Substitutions in a nanobody facing a DUF1488 family protein

How can a binder hold a surface that is crowded with charge and offers little hydrophobic area? This site on a DUF1488 family protein from Hyphomicrobiales mixes arginines and aspartates with a few nonpolar residues, spread over loops and short stretches of strand. Polar groups that lose their water on binding need new partners in return. All structures and changes in binding described here are computed, not measured.

Target sequence: MATNPPSDETAAPRFVDCWVSREWRFTLGLDRRTGGRFLSTPVSGAMSAAEFEAYFAISAEEYDRFRADPAAAGPLLELCRLGRADDRRIPENVT

Starting nanobody: QVQLAESGGGLVQPGGSLRLSCSASGGISKFYAMGWYRQAPGKQRELVASIYLSSSGITNYADSVKGRFTISRDNVEKRVYLEMNNLKPEDTAVYYCNALSNSDEYWGQGTQVTVSS

This is the structural model for those sequences.
Amino acid sequence: MATNPPSDETAAPRFVDCWVSREWRFTLGLDRRTGGRFLSTPVSGAMSAAEFEAYFAISAEEYDRFRADPAAAGPLLELCRLGRADDRRIPENVT
Amino acid sequence: QVQLAESGGGLVQPGGSLRLSCSASGGISKFYAMGWYRQAPGKQRELVASIYLSSSGITNYADSVKGRFTISRDNVEKRVYLEMNNLKPEDTAVYYCNALSNSDEYWGQGTQVTVSS
């Protein structure tokens, strides 16, 4: 069960939220299309009229570390919010 | 139209190794992720391994293959590989290459891997 994404390929949602840190404002979860883990967090554009949830690939080791110690995500969160983590960015506009 | 082509399947003894390759027409630069799925007779298709094709290069593996299989890509961004070591009879399946772009999902035709003495 845990080794297979719980998906019907014709109706598979992309992102499954697994855990939320309110203090650090991020979510950890599963990208069901790749079996990969993600960290997501609100990011804002120049106008900041609304924040948008952006999704970033993380390794299984990072997932476990951030789950156990949310403060460890601080450096990555800073990069995400500064727009400097594009190497991890997962396209969220694809359904 | 993007076409994925798998190669490297075959018959191998338990404990042996195989390397699968998947190439995409026009290269792999348009995809954000690629991976391998497998399907054995009477079973559902399951993810084996995936790789994000950004510079992060983050990889993911099914628990059943972790430590034995390695997914990678070449330096000229034309292919993705699956190195399969210490193969077991339960690894017998048709292996499919998969690729994800922003708007579409692509599948290869599959390559048979058989692990049998």

Numbering runs sequentially along each chain, not by an antibody scheme. Each variant is made from, and compared with, the best design so far.

Is Y32H+S103G deleterious to binding of the target? No; it is predicted to be advantageous. In CDR1, histidine keeps the tyrosine's hydrogen bond to target R14 and its contact with P91, and also reaches V94. CDR3 position 103 only brushes the target before and after. Elsewhere, binder S56 gains a backbone hydrogen bond with target D87, while binder N102 eases off P91. The smaller ring may fit better, but the credit cannot be divided. Both substitutions are carried forward.

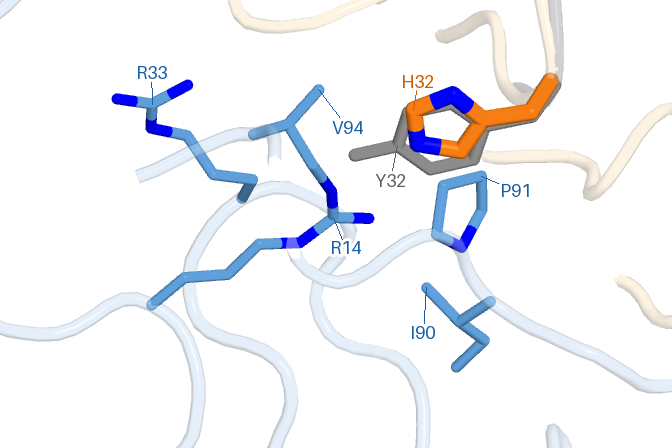
Y32H near target R14, P91 and V94, with the old side chain gray, the new one orange and target residues blue. Throughout, dashed lines are the polar contacts of just the one model drawn; some don't hold up in repeat predictions, and the text doesn't count them.

Is the H32M+Y52W variant a weaker or stronger partner for the target? Much weaker, the model suggests, with no reliable pose. Binder Y52, in CDR2, hydrogen-bonds to target D31 and T34 and lies against T34, A57 and I90. Tryptophan is bulkier and lacks the hydroxyl, while methionine is a poor replacement for histidine's bond to R14. Either could be responsible.

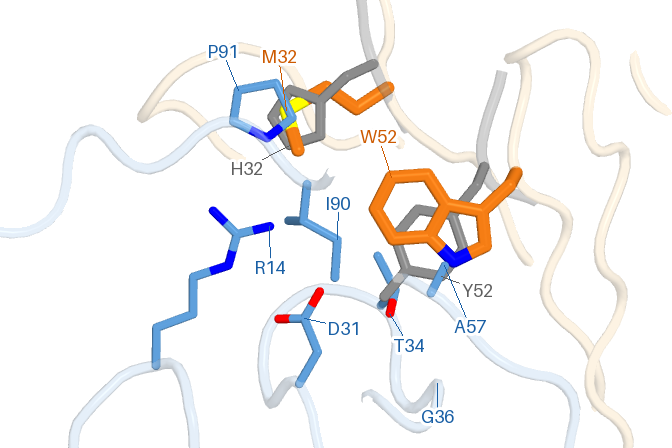
H32M+Y52W among target R14, D31, T34 and P91.

Could you say whether after Y52F+I58V the binder attaches better than before? No, it is predicted to attach far less well, and cannot be placed with confidence. Phenylalanine keeps the ring but drops the hydroxyl suited to target D31 and T34. Valine shortens a CDR2 side chain that rests on target A57 and I58. Small deletions thus seem costly here.

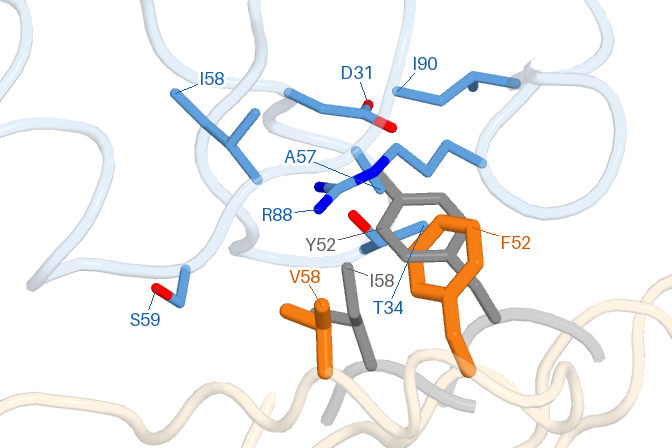
Y52F+I58V beside target D31, T34, A57 and I58.

Is H32Y+S56T deleterious to binding? No, it is about neutral in the prediction. Tyrosine keeps the bond to target R14 and the P91 contact but gives up V94, and binder N102 returns to P91. In CDR2, threonine leans on target D87 without serine's hydrogen bonds. Those bonds appear dispensable, or their loss is offset. Neither substitution is kept.

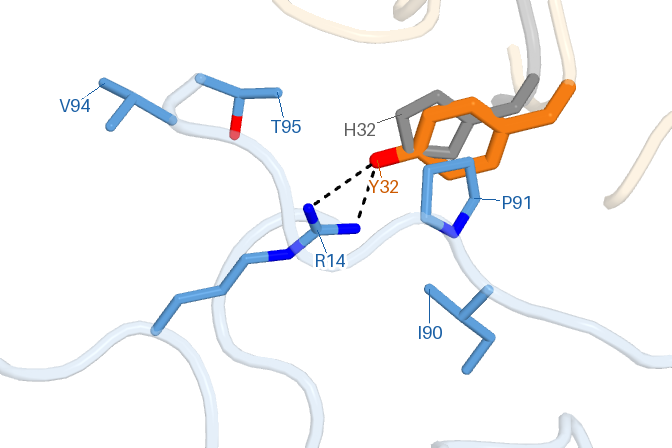
H32Y near target R14, P91 and V94.

Is Y52W+I58L a weaker or stronger partner? Far weaker, as modelled, with no dependable pose. Leucine moves the branch of the side chain that meets target A57 and I58. Tryptophan again replaces the tyrosine bonded to D31 and T34, which makes that shared change the likelier cause.

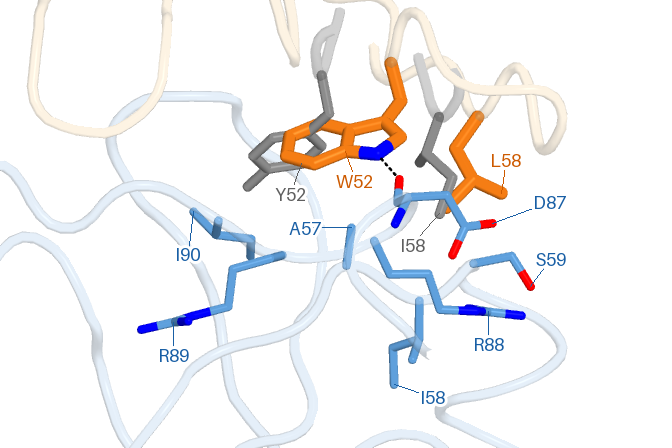
Y52W+I58L near target A57, I58 and I90.

After S56A+G103L, does the binder attach better than before? Yes, it is predicted to attach better. Alanine loses serine's side-chain bond to the target D87 backbone, but keeps the backbone-to-backbone bond and sits against that residue. A small side chain may be all this spot needs. Leucine 103 only grazes target N93, so the contacts reveal little about its share. Both are carried forward.

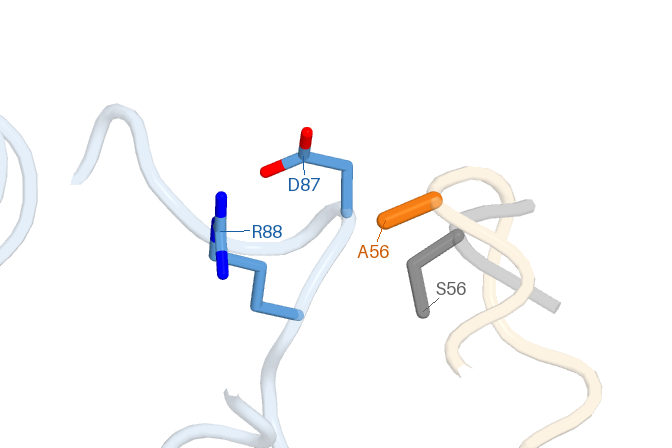
S56A beside target D87 and R88.

Is Y52R+S55N deleterious? Yes, severely so in the prediction, which finds no convincing pose. Arginine could in principle pair with target D31, but a flexible, charged chain probably replaces the ring poorly against A57 and I90. Binder S55, in CDR2, has only a faint contact with D87 to lose.

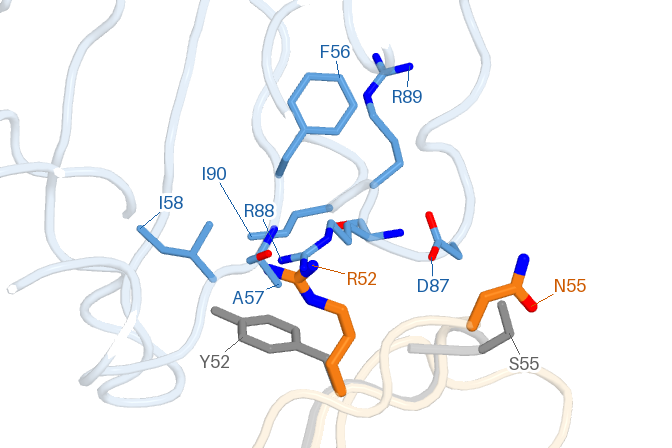
Y52R+S55N laid onto the earlier design's pose, near target A57, D87 and I90.

Is H32Y+Y52V a weaker or stronger partner? Much weaker, the computation indicates, and the pose shifts. Valine makes neither bond to target D31 and T34 and hardly reaches A57. Binder Y32 contacts I90 and P91 but loses R14, and A56 loses its backbone bond to D87. A new contact between binder I58 and target S59 evidently does not compensate.

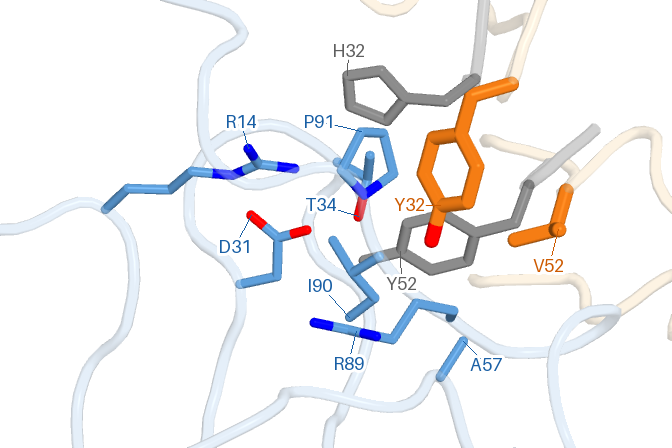
H32Y+Y52V among target R14, D31, T34, A57 and I90.

Does Y52Q+S55G make the binder attach better? No, far less well by prediction, and its placement is uncertain. Glutamine can form hydrogen bonds, but it is shorter than tyrosine and has no ring to lay against target T34 and I90. Glycine may also loosen CDR2 near D87.

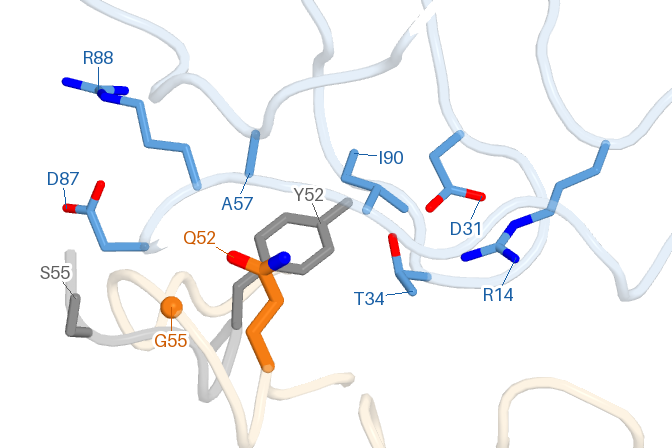
Y52Q+S55G near target D31, T34, D87 and I90.

Is S50D+Y52D deleterious? Yes, it is predicted to be very harmful, leaving no trustworthy pose. Binder S50, in CDR2, touches target T34 and hydrogen-bonds to its backbone. The variant puts two carboxylates where two hydroxyls were, probably burying charge and repelling target D31.

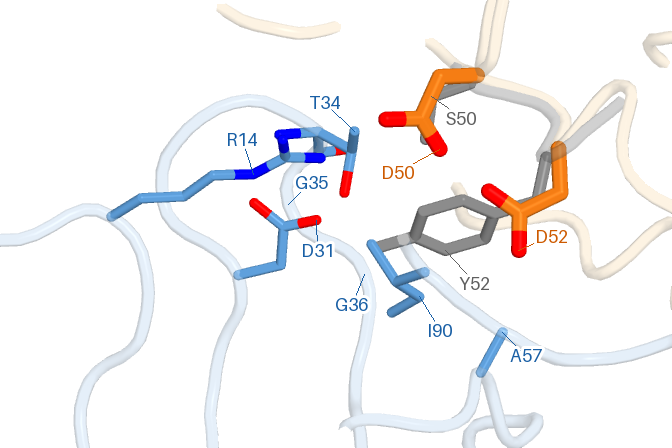
S50D+Y52D laid onto the earlier design's pose, near target D31 and T34.

Is S50H+S101N a weaker or stronger partner? Much weaker, according to the model, even with Y52 retained. Histidine still touches target T34 but loses serine's bond to its backbone. In CDR3, asparagine gives up a marginal contact with N93. The lost bond, perhaps with crowding by the larger ring, is the more plausible explanation.

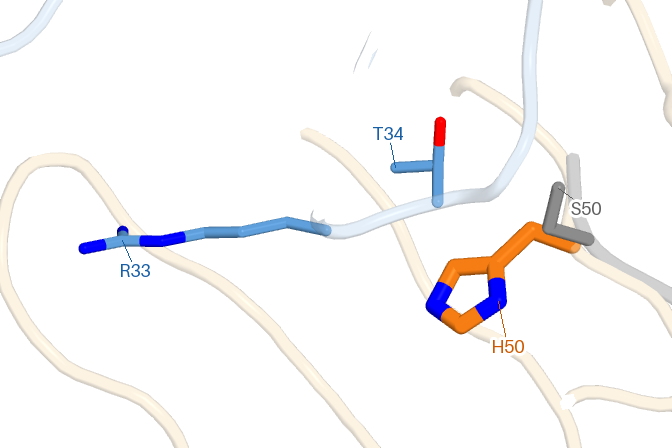
S50H beside target R33 and T34.

Could you say whether S50L+Y52G improves attachment? No, the binder is expected to attach far less well, and no clear pose emerges. Leucine's side chain cannot bond to the target T34 backbone, and glycine leaves nothing to reach D31, A57 or I90.

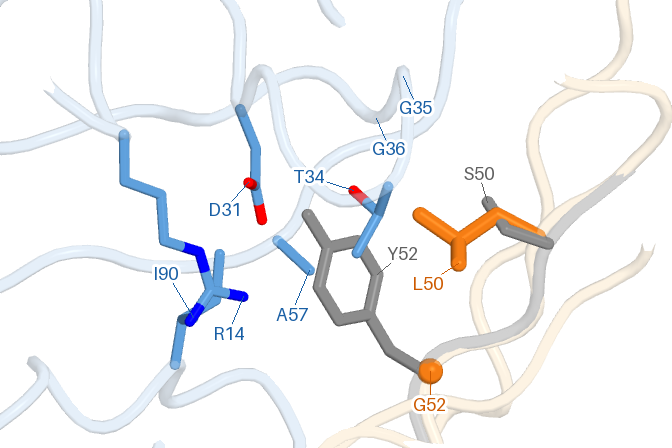
S50L+Y52G laid onto the earlier design's pose, near target D31, T34, A57 and I90.

Is Y52W+S55N deleterious? Yes, strongly so as computed, again without a reliable pose. Here tryptophan is paired with a change at the very edge of the contact with target D87. This adds to the inference that a larger ring cannot stand in for tyrosine.

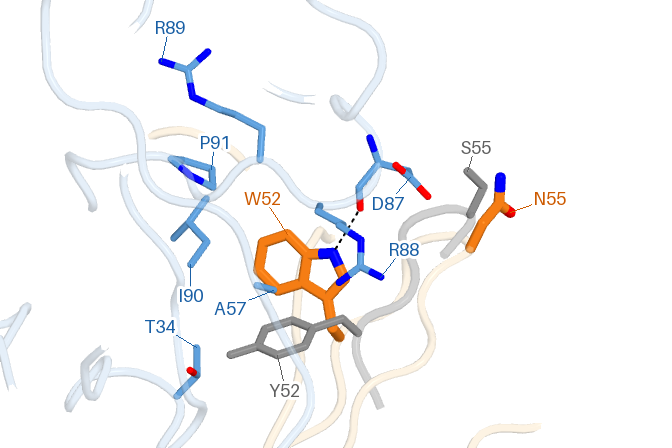
Y52W+S55N near target T34, A57, D87 and I90.

Is Y52L+N102Y a weaker or stronger partner? Far weaker, it appears from the model, which cannot settle on a pose. Leucine offers target A57 and I90 a nonpolar surface but has no donor for D31. Binder N102 only skims P91, N93 and V94, and the effect of a ring there cannot be separated out.

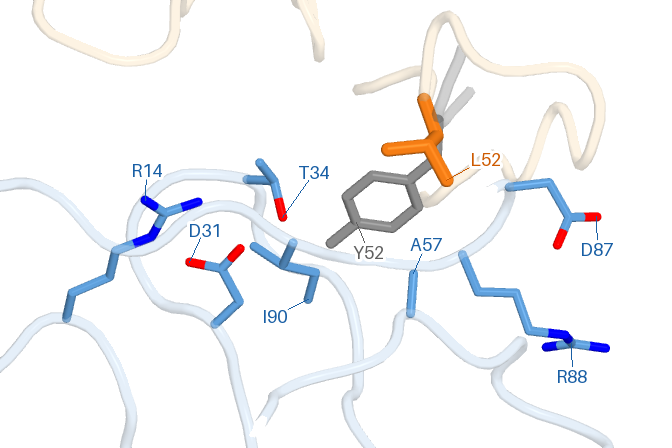
Y52L near target D31, T34, A57 and I90.

After Y52P+S55D, does the binder attach better? No, predicted attachment is far poorer and the pose is unresolved. Proline removes the tyrosine's reach toward target D31 and constrains the CDR2 backbone, while aspartate may be repelled by target D87.

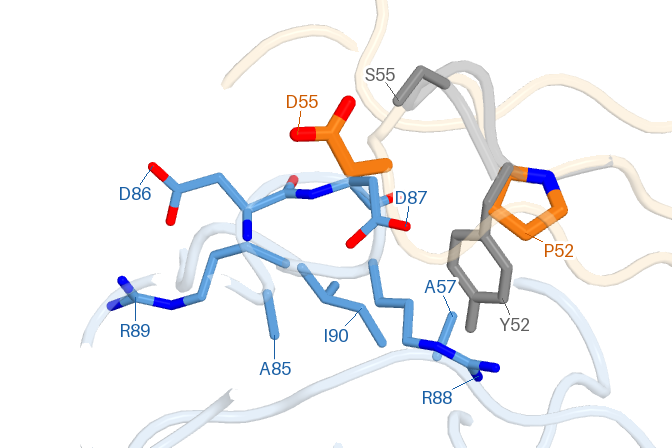
Y52P+S55D laid onto the earlier design's pose, near target A57, D87 and I90.

Is H32Y+Y52L deleterious? Yes, the predicted loss is large. Binder Y32 keeps the bond to target R14 and meets I90 and P91. Leucine, however, scarcely reaches A57 and loses D31, T34 and I90, while binder A56 comes away from D87. Since H32Y was tolerated alongside S56T, position 52 is the likely cause, and it may help hold the rest of CDR2 in place.

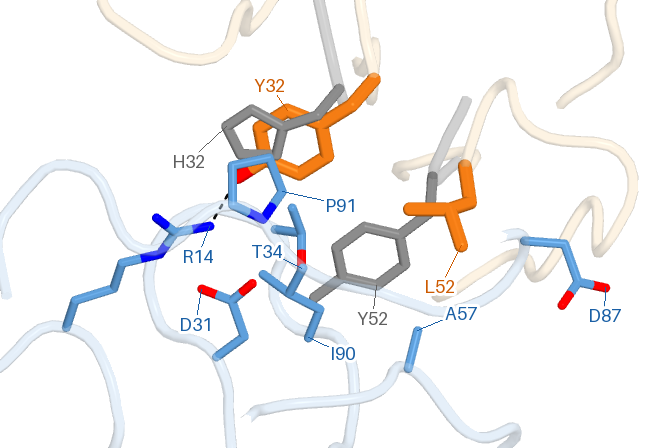
H32Y+Y52L among target R14, D31, T34, D87 and I90.

Is S50N+Y52F a weaker or stronger partner? Much weaker in the prediction, with no credible pose. Asparagine is polar but may be too long to copy serine's bond to the target T34 backbone. Phenylalanine again lacks the hydroxyl for D31 and T34.

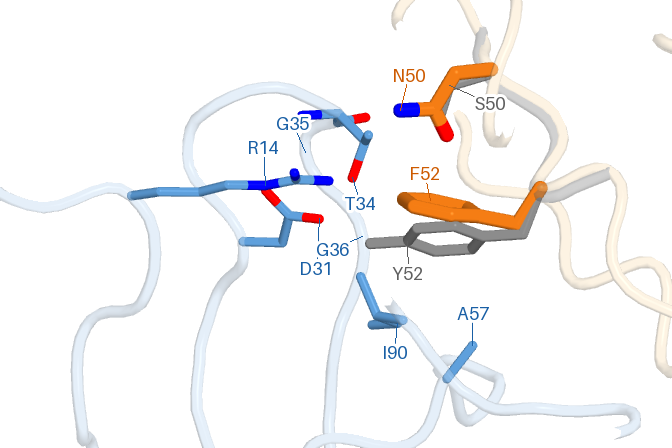
S50N+Y52F laid onto the earlier design's pose, near target D31 and T34.

The best design overall differs from the start by Y32H+S56A+S103L. It is predicted to bind far better than the starting nanobody, although its modelled interface is only moderately certain.

Final nanobody: QVQLAESGGGLVQPGGSLRLSCSASGGISKFHAMGWYRQAPGKQRELVASIYLSSAGITNYADSVKGRFTISRDNVEKRVYLEMNNLKPEDTAVYYCNALSNLDEYWGQGTQVTVSS

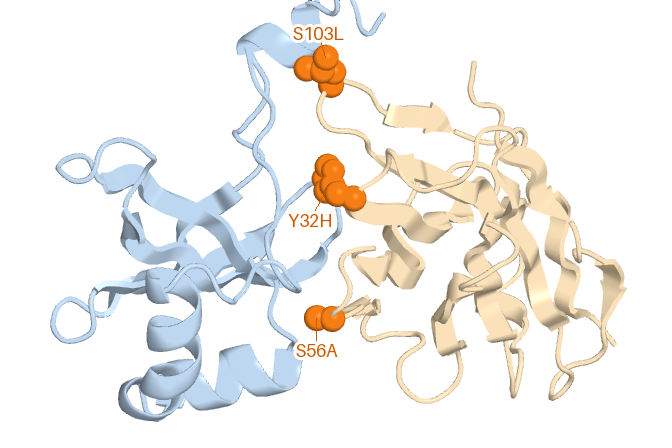
The whole final complex, with the target pale blue, the binder pale orange and side chains that differ from the start as orange spheres.

What does this target want from a binder? Above all, the predictions favor tyrosine at binder position 52, combining hydrogen bonds to target D31 and T34 with a ring against A57 and I90, and a small serine at 50 bonding to the T34 backbone. They favor histidine at 32, with tyrosine apparently tolerated, to meet R14 and P91, and alanine at 56, close against D87. Binder S54 also bonds to the D87 backbone, and I58 covers target A57 and I58. Binder Y37 and L100 meet target R33, L47 meets T34, and N60 meets G35 and G36, though these four were never varied.

The predictions argue against replacing Y52 with anything tried, whether aromatic, aliphatic, polar or charged, and against larger side chains at 50. Each such change came with a second substitution, so that advice rests on a consistent pattern. The computed gains come from changes at the rim that leave this hydrogen-bonded center intact.